Interviewer: The target is the virulence regulon transcriptional activator VirF, from Bacteroidota.

Target sequence: MLSNNESLYPILFDFAEPWKIDLLEFLNENYHEDFSMEQIASLTGRSLATFKRDFKKISNLTPQKWLIKKRLEMAYVKLKEEKKKVQEVCTKVGFKNLSHFSTAFKRQYGVPPTEV

Starting minibinder: MSEKAEEFRKYLKEKFAKMEGKKEDHEELIRAFVEATRKENVTKEEKEEFLAVFKEVLRLLAEKRRRNQ

Here is the predicted structure of the unmutated complex.
């Protein structure tokens, strides 16, 4: 739990883990890439153990489930607001298989991607 | 190490030479890694080689950052 104490502010800025980058920012910018958990940890300056610990601060979901949820959220935006074709959106958000995408999308939103 | 990984190593070393160890430098290394792995015909083995190169350069960047503090 982060403290609101001003004496901790400089410590938490860049230097709590000085070689780490903001994990949520990385995930939000790279959700569509096919990176393993070990790769994400390494890229963000973390051991796998530290990555798992830090990720738990972001979400109670597993990192894999979080990424699927994020990809589907971005897919919804592209389908609804940008009127893009389903197959194009599937690829752009990082799904490799259209059937898998459609099933996961329907589970999350209650309708298949073709009906958004 | 593959030819693509040696090319990537040379590229990252050139970037590193211009870096002072700032947080933005780490982010730039990540962008270079992502860009390299998106290129056509990059195999799983080559991606692992790119990651090894990235980790080496990141370690050097961390050392440079400590010296400049």
């Amino acid at each position: 739990m982060l403290s609101n104490n001003e004496s901790l502010y400089p410590i938490l800025f860049d230097f709590a883990e000085p070689w780490k980058i903001d994990l949520l920012e990385f995930l939000n910018e790279n959700y569509h890439e096919d990176f393993s958990m070990e790769q994400i940890a390494s890229l963000t300056g973390r051991s796998l153990a530290t990555f798992k610990r830090d990720f738990k601060k972001i979400s109670n979901l597993t990192p894999q489930k979080w990424l699927i949820k994020k990809r589907l959220e971005m897919a919804y935006v592209k389908l609804k607001e940008e009127k893009k074709k389903v197959q194009e959106v599937c690829t752009k958000v990082g799904f490799k298989n259209l059937s898998h995408f459609s099933t996961a999308f329907k589970r999350q939103y209650g309708v298949p991607p073709t009906e958004v | 190490m593959s030819e693509k990984a040696e090319e990537f190593r040379k590229y990252l070393k050139e970037k590193f030479a211009k870096m002072e160890g700032k947080k933005e430098d780490h982010e730039e290394l990540i962008r270079a890694f992502v860009e390299a792995t998106r290129k056509e015909n990059v195999t799983k083995e080559e991606k692992e080689e790119f990651l090894a190169v990235f980790k080496e350069v990141l370690r050097l960047l961390a050392e440079k950052r400590r010296r400049n503090q």

Designer: Every structure and binding outcome here comes from computation, not experiment.

Interviewer: The first candidate changes the binder's His26 to Tyr and Val34 to Tyr. What do the originals touch?

Designer: That is unknown, because the starting design has no reliable placement on the target. Predicted binding is reduced. The candidate is just as hard to place, so contacts offer no explanation.

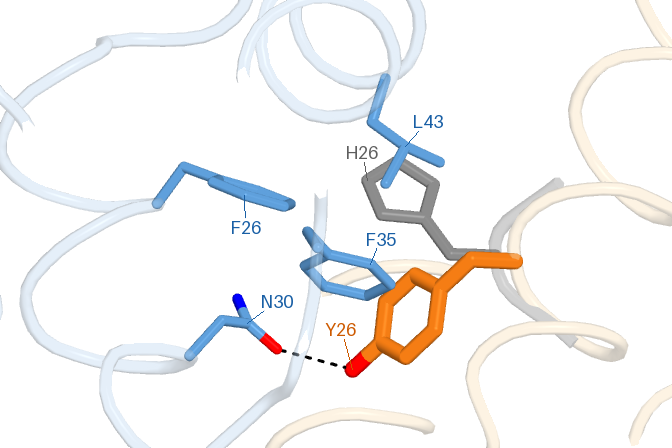
His26 to Tyr near target Phe26 and Leu43, with the old binder overlaid on the new pose, old side chain gray, new orange and target residues blue. Dashes in these pictures mark polar contacts in a single prediction; the text counts only contacts that most of the models share.

Interviewer: What about Val34 to Asp with Ala62 to Phe?

Designer: Neither original has known partners, and predicted affinity decreases. The pose remains uncertain, and the starting design stays.

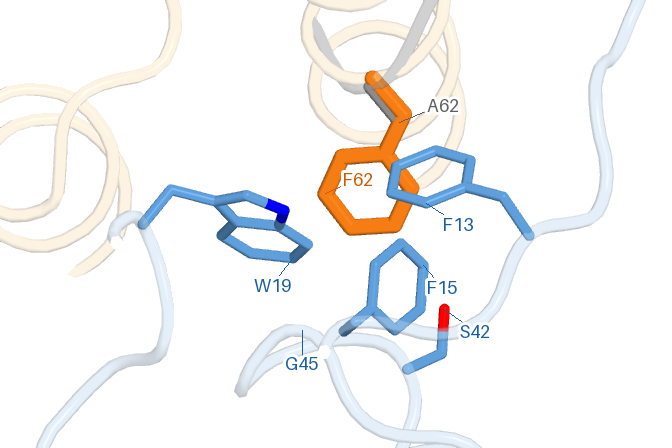
Ala62 to Phe near target Phe15 and Trp19, with the old binder overlaid on the new pose.

Interviewer: And Glu27 to Phe, in the second helix?

Designer: Glu27 also has no known partners. Predicted binding is greatly improved, making this the best design so far. A credible pose emerges, with Phe27 against target Ile21 and Glu25. Trading a negative charge for a ring probably suits a patch that is both hydrophobic and acidic.

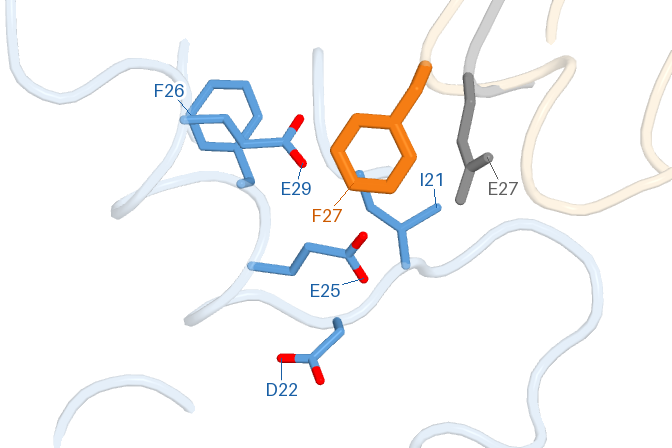
Glu27 to Phe beside target Ile21 and Glu25.

Interviewer: What happens with Phe33 to Trp and Phe54 to Ser?

Designer: Both originals rest on target Leu43, and Phe33 also meets target Phe35. Predicted affinity decreases sharply, and the pose becomes unreliable. Trp may crowd the site, or Ser may leave a gap.

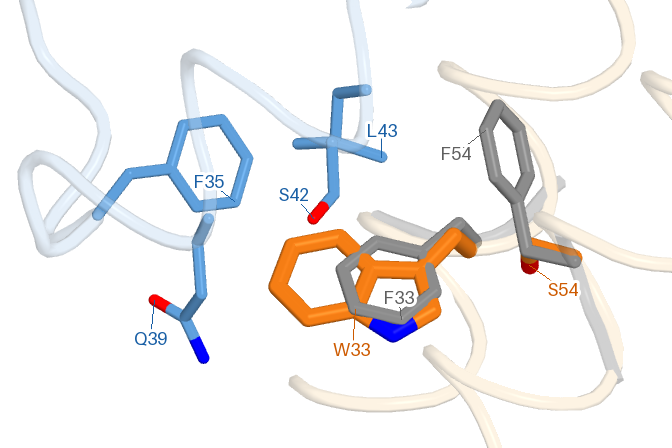
Phe33 to Trp and Phe54 to Ser, overlaid on the earlier pose near target Phe35 and Leu43.

Interviewer: How does Phe27 to Tyr fare?

Designer: Phe27 lies against target Ile21 and Glu25. Predicted binding is improved, so Tyr carries forward. It holds only Ile21, and binder His26 loses target Thr44, leaving the gain unexplained by contacts.

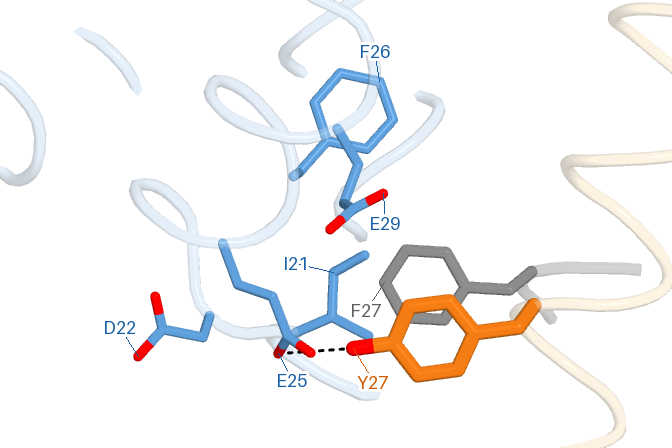
Phe27 to Tyr near target Ile21 and Glu25.

Interviewer: Then Tyr27 to Phe, together with Phe33 to Tyr?

Designer: Tyr27 touches target Ile21, and Phe33 touches target Phe35 and Leu43. Predicted affinity increases, and both replacements stay. The pose shifts: Phe27 meets target Ile21, Glu25 and Phe26, while Tyr33 keeps the old ring's partners. Binder His26 regains target Thr44, and binder Arg31 forms a salt bridge with target Glu29. Only Tyr33 separates this from the earlier Phe27 design, so it seems to help, perhaps by adjusting how the helix sits.

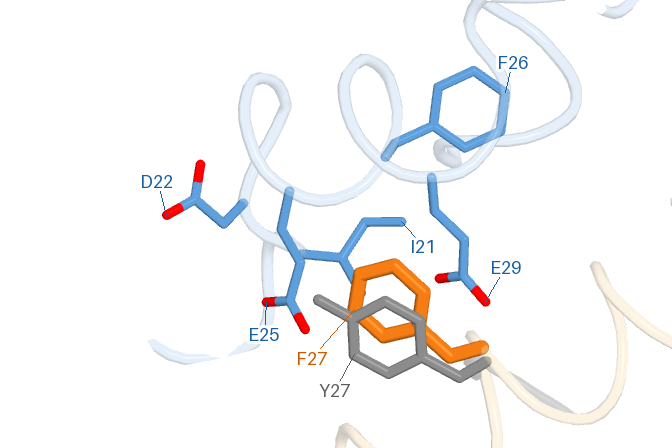
Tyr27 to Phe beside target Ile21, Glu25 and Phe26.

Interviewer: What about His26 to Ala with Lys55 to Leu?

Designer: His26 nestles among target Phe15, Ile21 and Thr44 and hydrogen-bonds to the target's Leu43 backbone. Lys55 touches target Ser42. Predicted binding is much reduced, with no dependable pose. Losing the histidine ring is a plausible cause, though Leu55 may contribute.

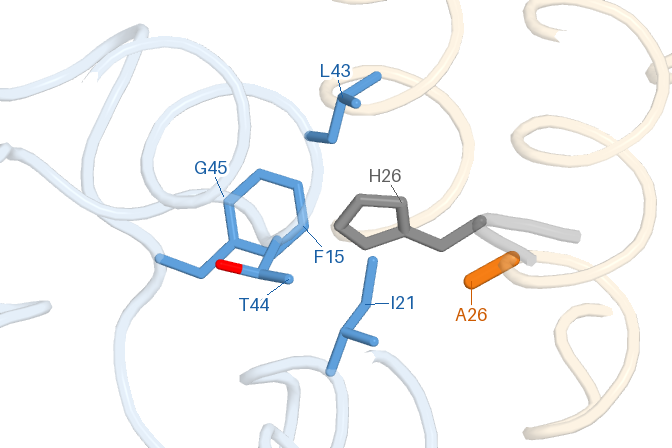
His26 to Ala near target Phe15, Ile21, Leu43 and Thr44.

Interviewer: Suppose we take Ile30 to Val, Arg38 to Val and Leu51 to Ala?

Designer: Ile30 contacts target Phe26, and Leu51 target Ser42 and Leu43. Arg38 hydrogen-bonds to target His32 and forms a salt bridge with target Glu33. Predicted affinity decreases steeply, and the binder cannot be placed reliably. All three side chains shorten, probably sacrificing both packing and charge pairing.

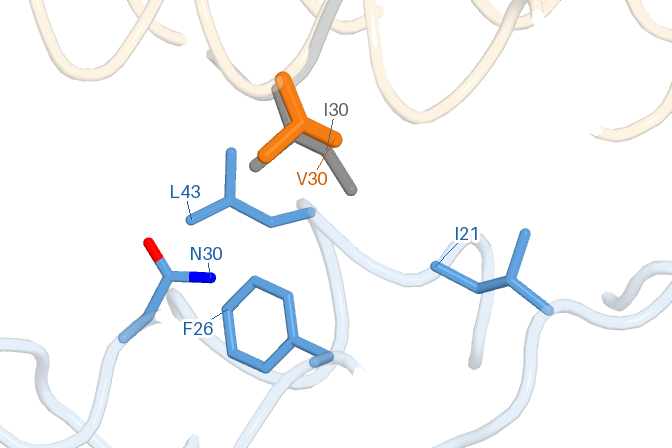
Ile30 to Val, overlaid on the earlier pose near target Ile21 and Phe26.

Interviewer: Toward the binder's end, what about Ala62 to Tyr, Arg65 to Leu and Gln69 to Val?

Designer: Ala62 touches target Phe15. Arg65 lies on target Trp19, which Gln69 only grazes. Predicted binding is improved, and this becomes the best design so far. Tyr62 spans Phe15 and Trp19 and hydrogen-bonds to the target's Ala16 backbone. Leu65 rests on Trp19 and adds a backbone hydrogen bond to it, while Val69 has no lasting partner. Binder Arg66 also reaches Trp19, and binder Lys23 bonds to the target's Lys20 backbone. Fuller coverage of this aromatic loop probably helps, though no single replacement can claim the gain.

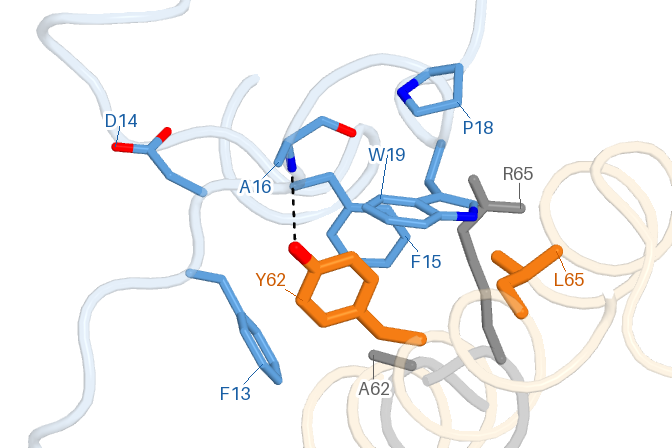
Ala62 to Tyr and Arg65 to Leu beside target Phe15, Ala16 and Trp19.

Interviewer: And Glu49 to Val, Glu56 to Met and Leu58 to Met?

Designer: Neither glutamate holds the target consistently, while Leu58 sits on target Phe15. Predicted affinity decreases greatly. Val49 and Met56 find no stable partners, and Met58 moves to target Trp19 and Ile21 in a shifted pose. Despite new contacts elsewhere, binder Lys23 loses target Pro18, Trp19 and Lys20, which may account for the cost.

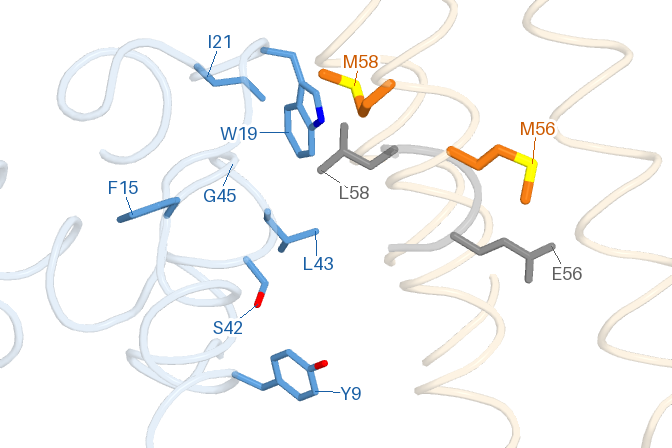
Leu58 to Met and Glu56 to Met, with target Phe15, Trp19 and Ile21.

Interviewer: What does His26 to Tyr do alone?

Designer: His26 has its site among target Phe15, Ile21, Thr44 and the Leu43 backbone. Predicted binding is strongly reduced. Tyr keeps Ile21 and the backbone bond but loses Phe15 and Thr44. Binder Lys23's hydrogen bonds and Arg31's salt bridge also disappear, suggesting that the larger ring fits poorly.

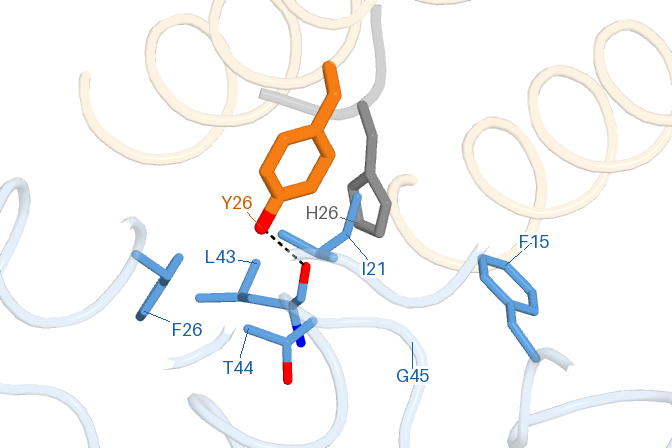
His26 to Tyr near target Phe15, Ile21, Leu43 and Thr44.

Interviewer: How about Lys55 to Thr, Tyr62 to Ala and Leu65 to Asn?

Designer: Lys55 touches target Phe13 and Ser42, while Tyr62 and Leu65 cover the target's loop from Phe15 to Trp19. Here predicted affinity decreases. Thr55 only brushes its partners, Ala62 keeps just Phe15, and Asn65 meets Trp19 without the hydrogen bond. Thinner coverage of the loop is the likely reason.

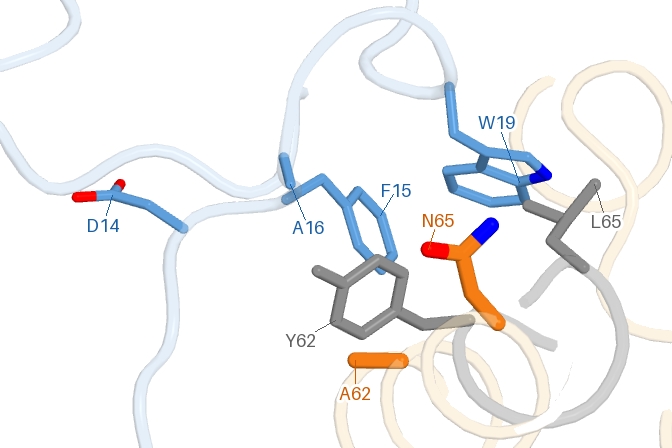
Tyr62 to Ala and Leu65 to Asn near target Phe15, Ala16 and Trp19.

Interviewer: Now Arg9 to Phe, Phe54 to Ile and Tyr62 to Met?

Designer: Arg9, in the first helix, has no regular partner. Phe54 touches target Leu43, and Tyr62 target Phe15, Ala16 and Trp19. Predicted binding is heavily reduced, and no trustworthy pose remains. Removing the interface rings may be responsible, but the effects cannot be separated.

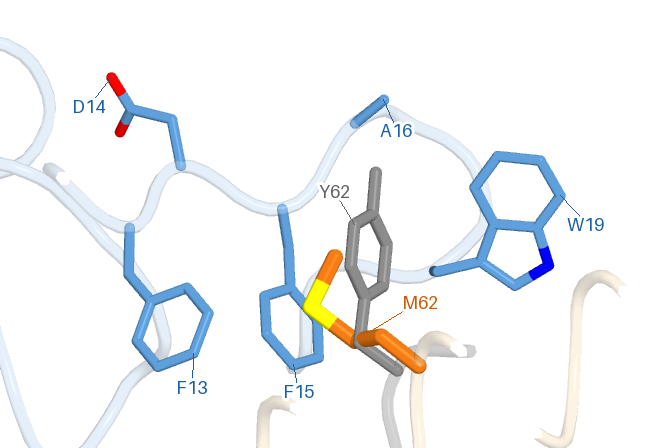
Tyr62 to Met, overlaid on the earlier pose near target Phe15 and Trp19.

Interviewer: What about His26 to Arg?

Designer: His26 combines packing on target Phe15, Ile21 and Thr44 with its bond to target Leu43. Predicted affinity decreases markedly. In a shifted pose, Arg touches target Trp19 and Ile21 and bonds to the target's Trp19 and Lys20 backbone, while binder Lys23 loses that loop. The long side chain seems to take over its neighbor's site and vacate its own.

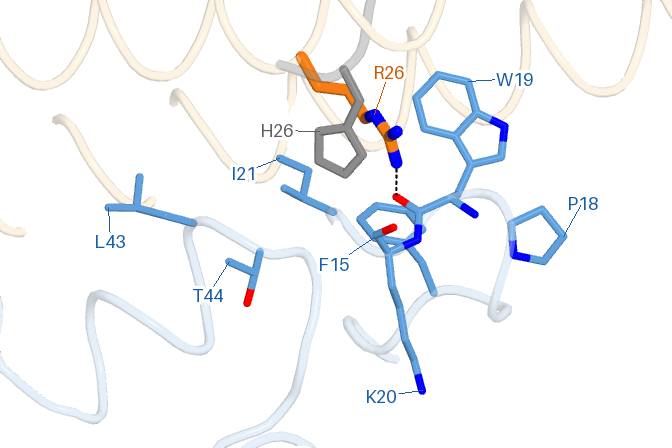
His26 to Arg near target Trp19, Lys20 and Ile21.

Interviewer: And Phe27 to Arg with Leu65 to Arg?

Designer: Phe27 covers target Ile21, Glu25 and Phe26, and Leu65 holds target Trp19. Predicted binding is reduced. Arg27 forms a salt bridge with Glu25 but gives up the packing, and Arg65 touches Trp19 without the hydrogen bond. Binder Tyr62 also loses its bond to target Ala16. The new charge pair apparently cannot offset these losses.

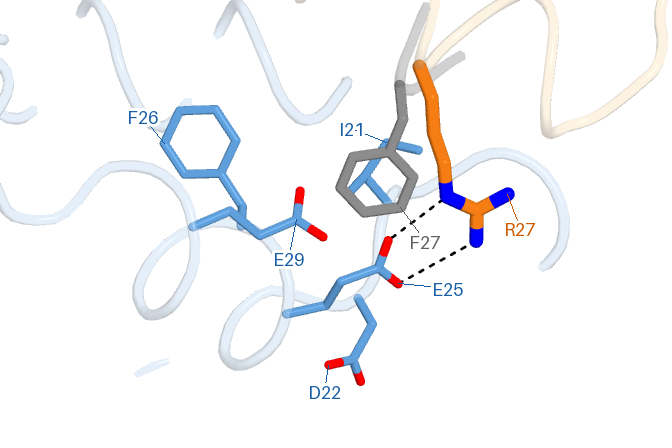
Phe27 to Arg beside target Ile21, Glu25 and Phe26.

Interviewer: What comes of Arg38 to Val with Leu65 to Ile?

Designer: Arg38 engages target His32 and Glu33, and Leu65 target Trp19. There is a large decrease in predicted affinity. Val38 scarcely reaches Glu33, and Ile65 keeps the packing but not the hydrogen bond. Losing Arg38's polar contacts is a likely contributor, though it is never replaced alone.

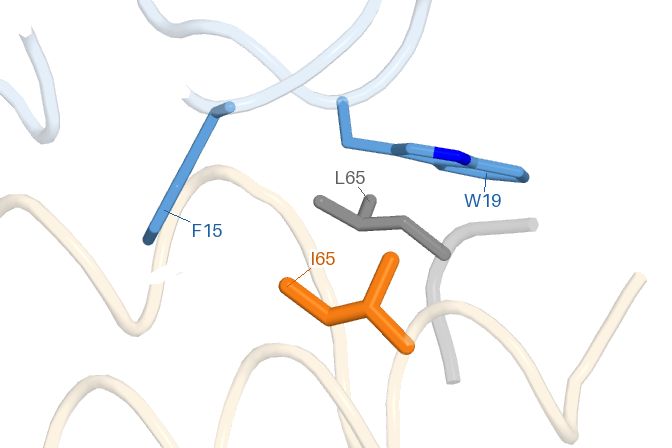
Leu65 to Ile near target Phe15 and Trp19.

Interviewer: How about Tyr62 to Phe?

Designer: Tyr62 lies across target Phe15 and Trp19, bonded to the target's Ala16 backbone. Predicted binding is greatly reduced. Phe retains only Trp19, and binder Val34 loses target Phe35. The hydroxyl may position the ring, but that is a partial explanation, since the candidate carrying Ala62 also lacks it and suffers less.

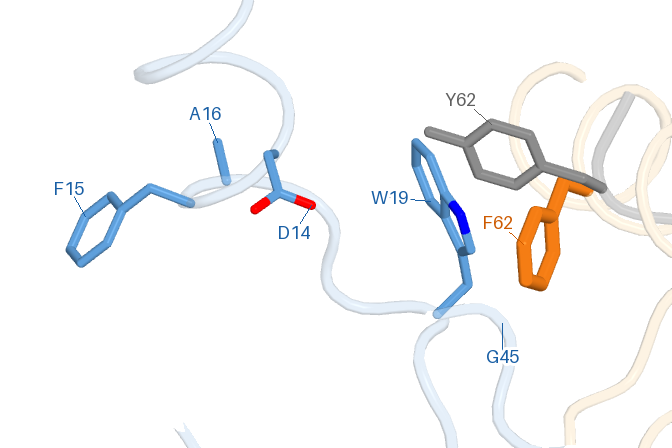
Tyr62 to Phe near target Phe15, Ala16 and Trp19.

Interviewer: And Val34 to Tyr by itself?

Designer: Val34 sits against target Glu33 and Phe35. Predicted affinity decreases sharply, and the placement becomes uncertain. There is probably too little room for the ring.

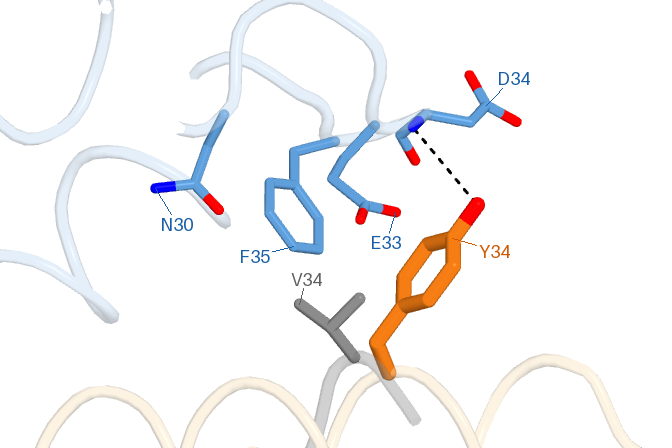
Val34 to Tyr near target Glu33 and Phe35.

Interviewer: What about Tyr62 to Lys?

Designer: Tyr62 again starts with target Phe15, Ala16 and Trp19. Predicted binding is much reduced. Lys keeps Trp19 but bonds to the target's Gly45 backbone instead, and binder Lys23 loses its loop contacts. A flexible, charged chain seems a poor substitute for the ring.

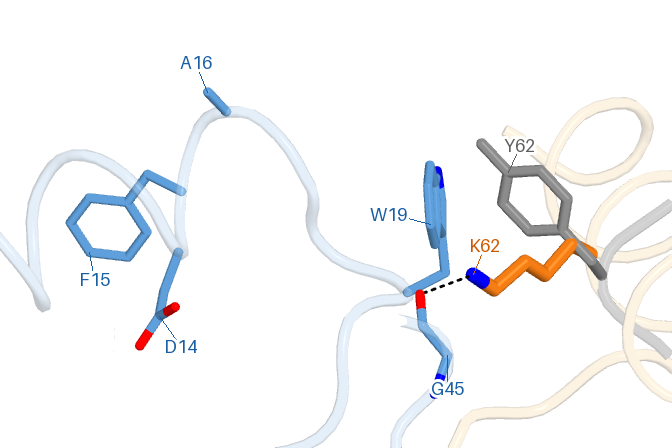
Tyr62 to Lys near target Trp19 and Gly45.

Interviewer: Which design is best overall?

Designer: The one carrying Glu27 to Phe, Phe33 to Tyr, Ala62 to Tyr, Arg65 to Leu and Gln69 to Val. Its predicted binding is greatly improved over the start, with a confidently modelled interface.

Final sequence: MSEKAEEFRKYLKEKFAKMEGKKEDHFELIRAYVEATRKENVTKEEKEEFLAVFKEVLRLLYEKLRRNV

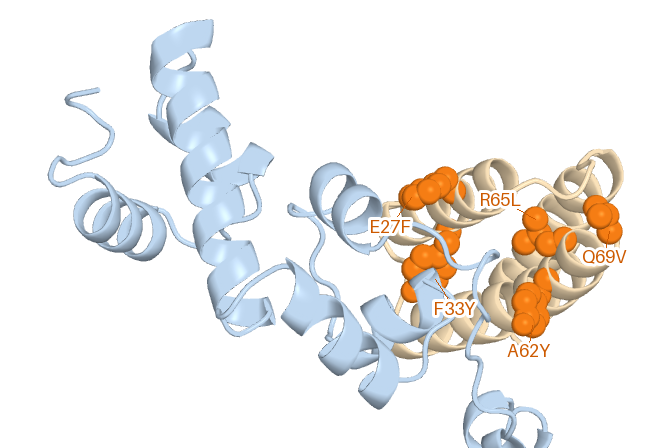
The final complex, with the target pale blue, the binder pale orange and side chains that differ from the start as orange spheres.

Interviewer: So what does this target want from a binder?

Designer: The predictions favor hydrophobic packing from the second and third helices, edged with polar contacts. Binder position 27 prefers an aromatic ring against target Ile21. Position 26 prefers compact His, which packs while bonding to the target's Leu43 backbone, and position 62 prefers Tyr across target Phe15, Ala16 and Trp19. Tyr33 and a small Val34 suit target Phe35.

With less isolated evidence, they favor keeping binder Ile30, Leu51, Phe54, Leu58 and Leu65 for packing, Lys23 for the target's loop backbone, and Arg31 and Arg38 opposite target Glu29 and Glu33. They argue against larger residues at 26 or 34, Glu at 27, Phe or Lys at 62, and shortening several interface side chains at once.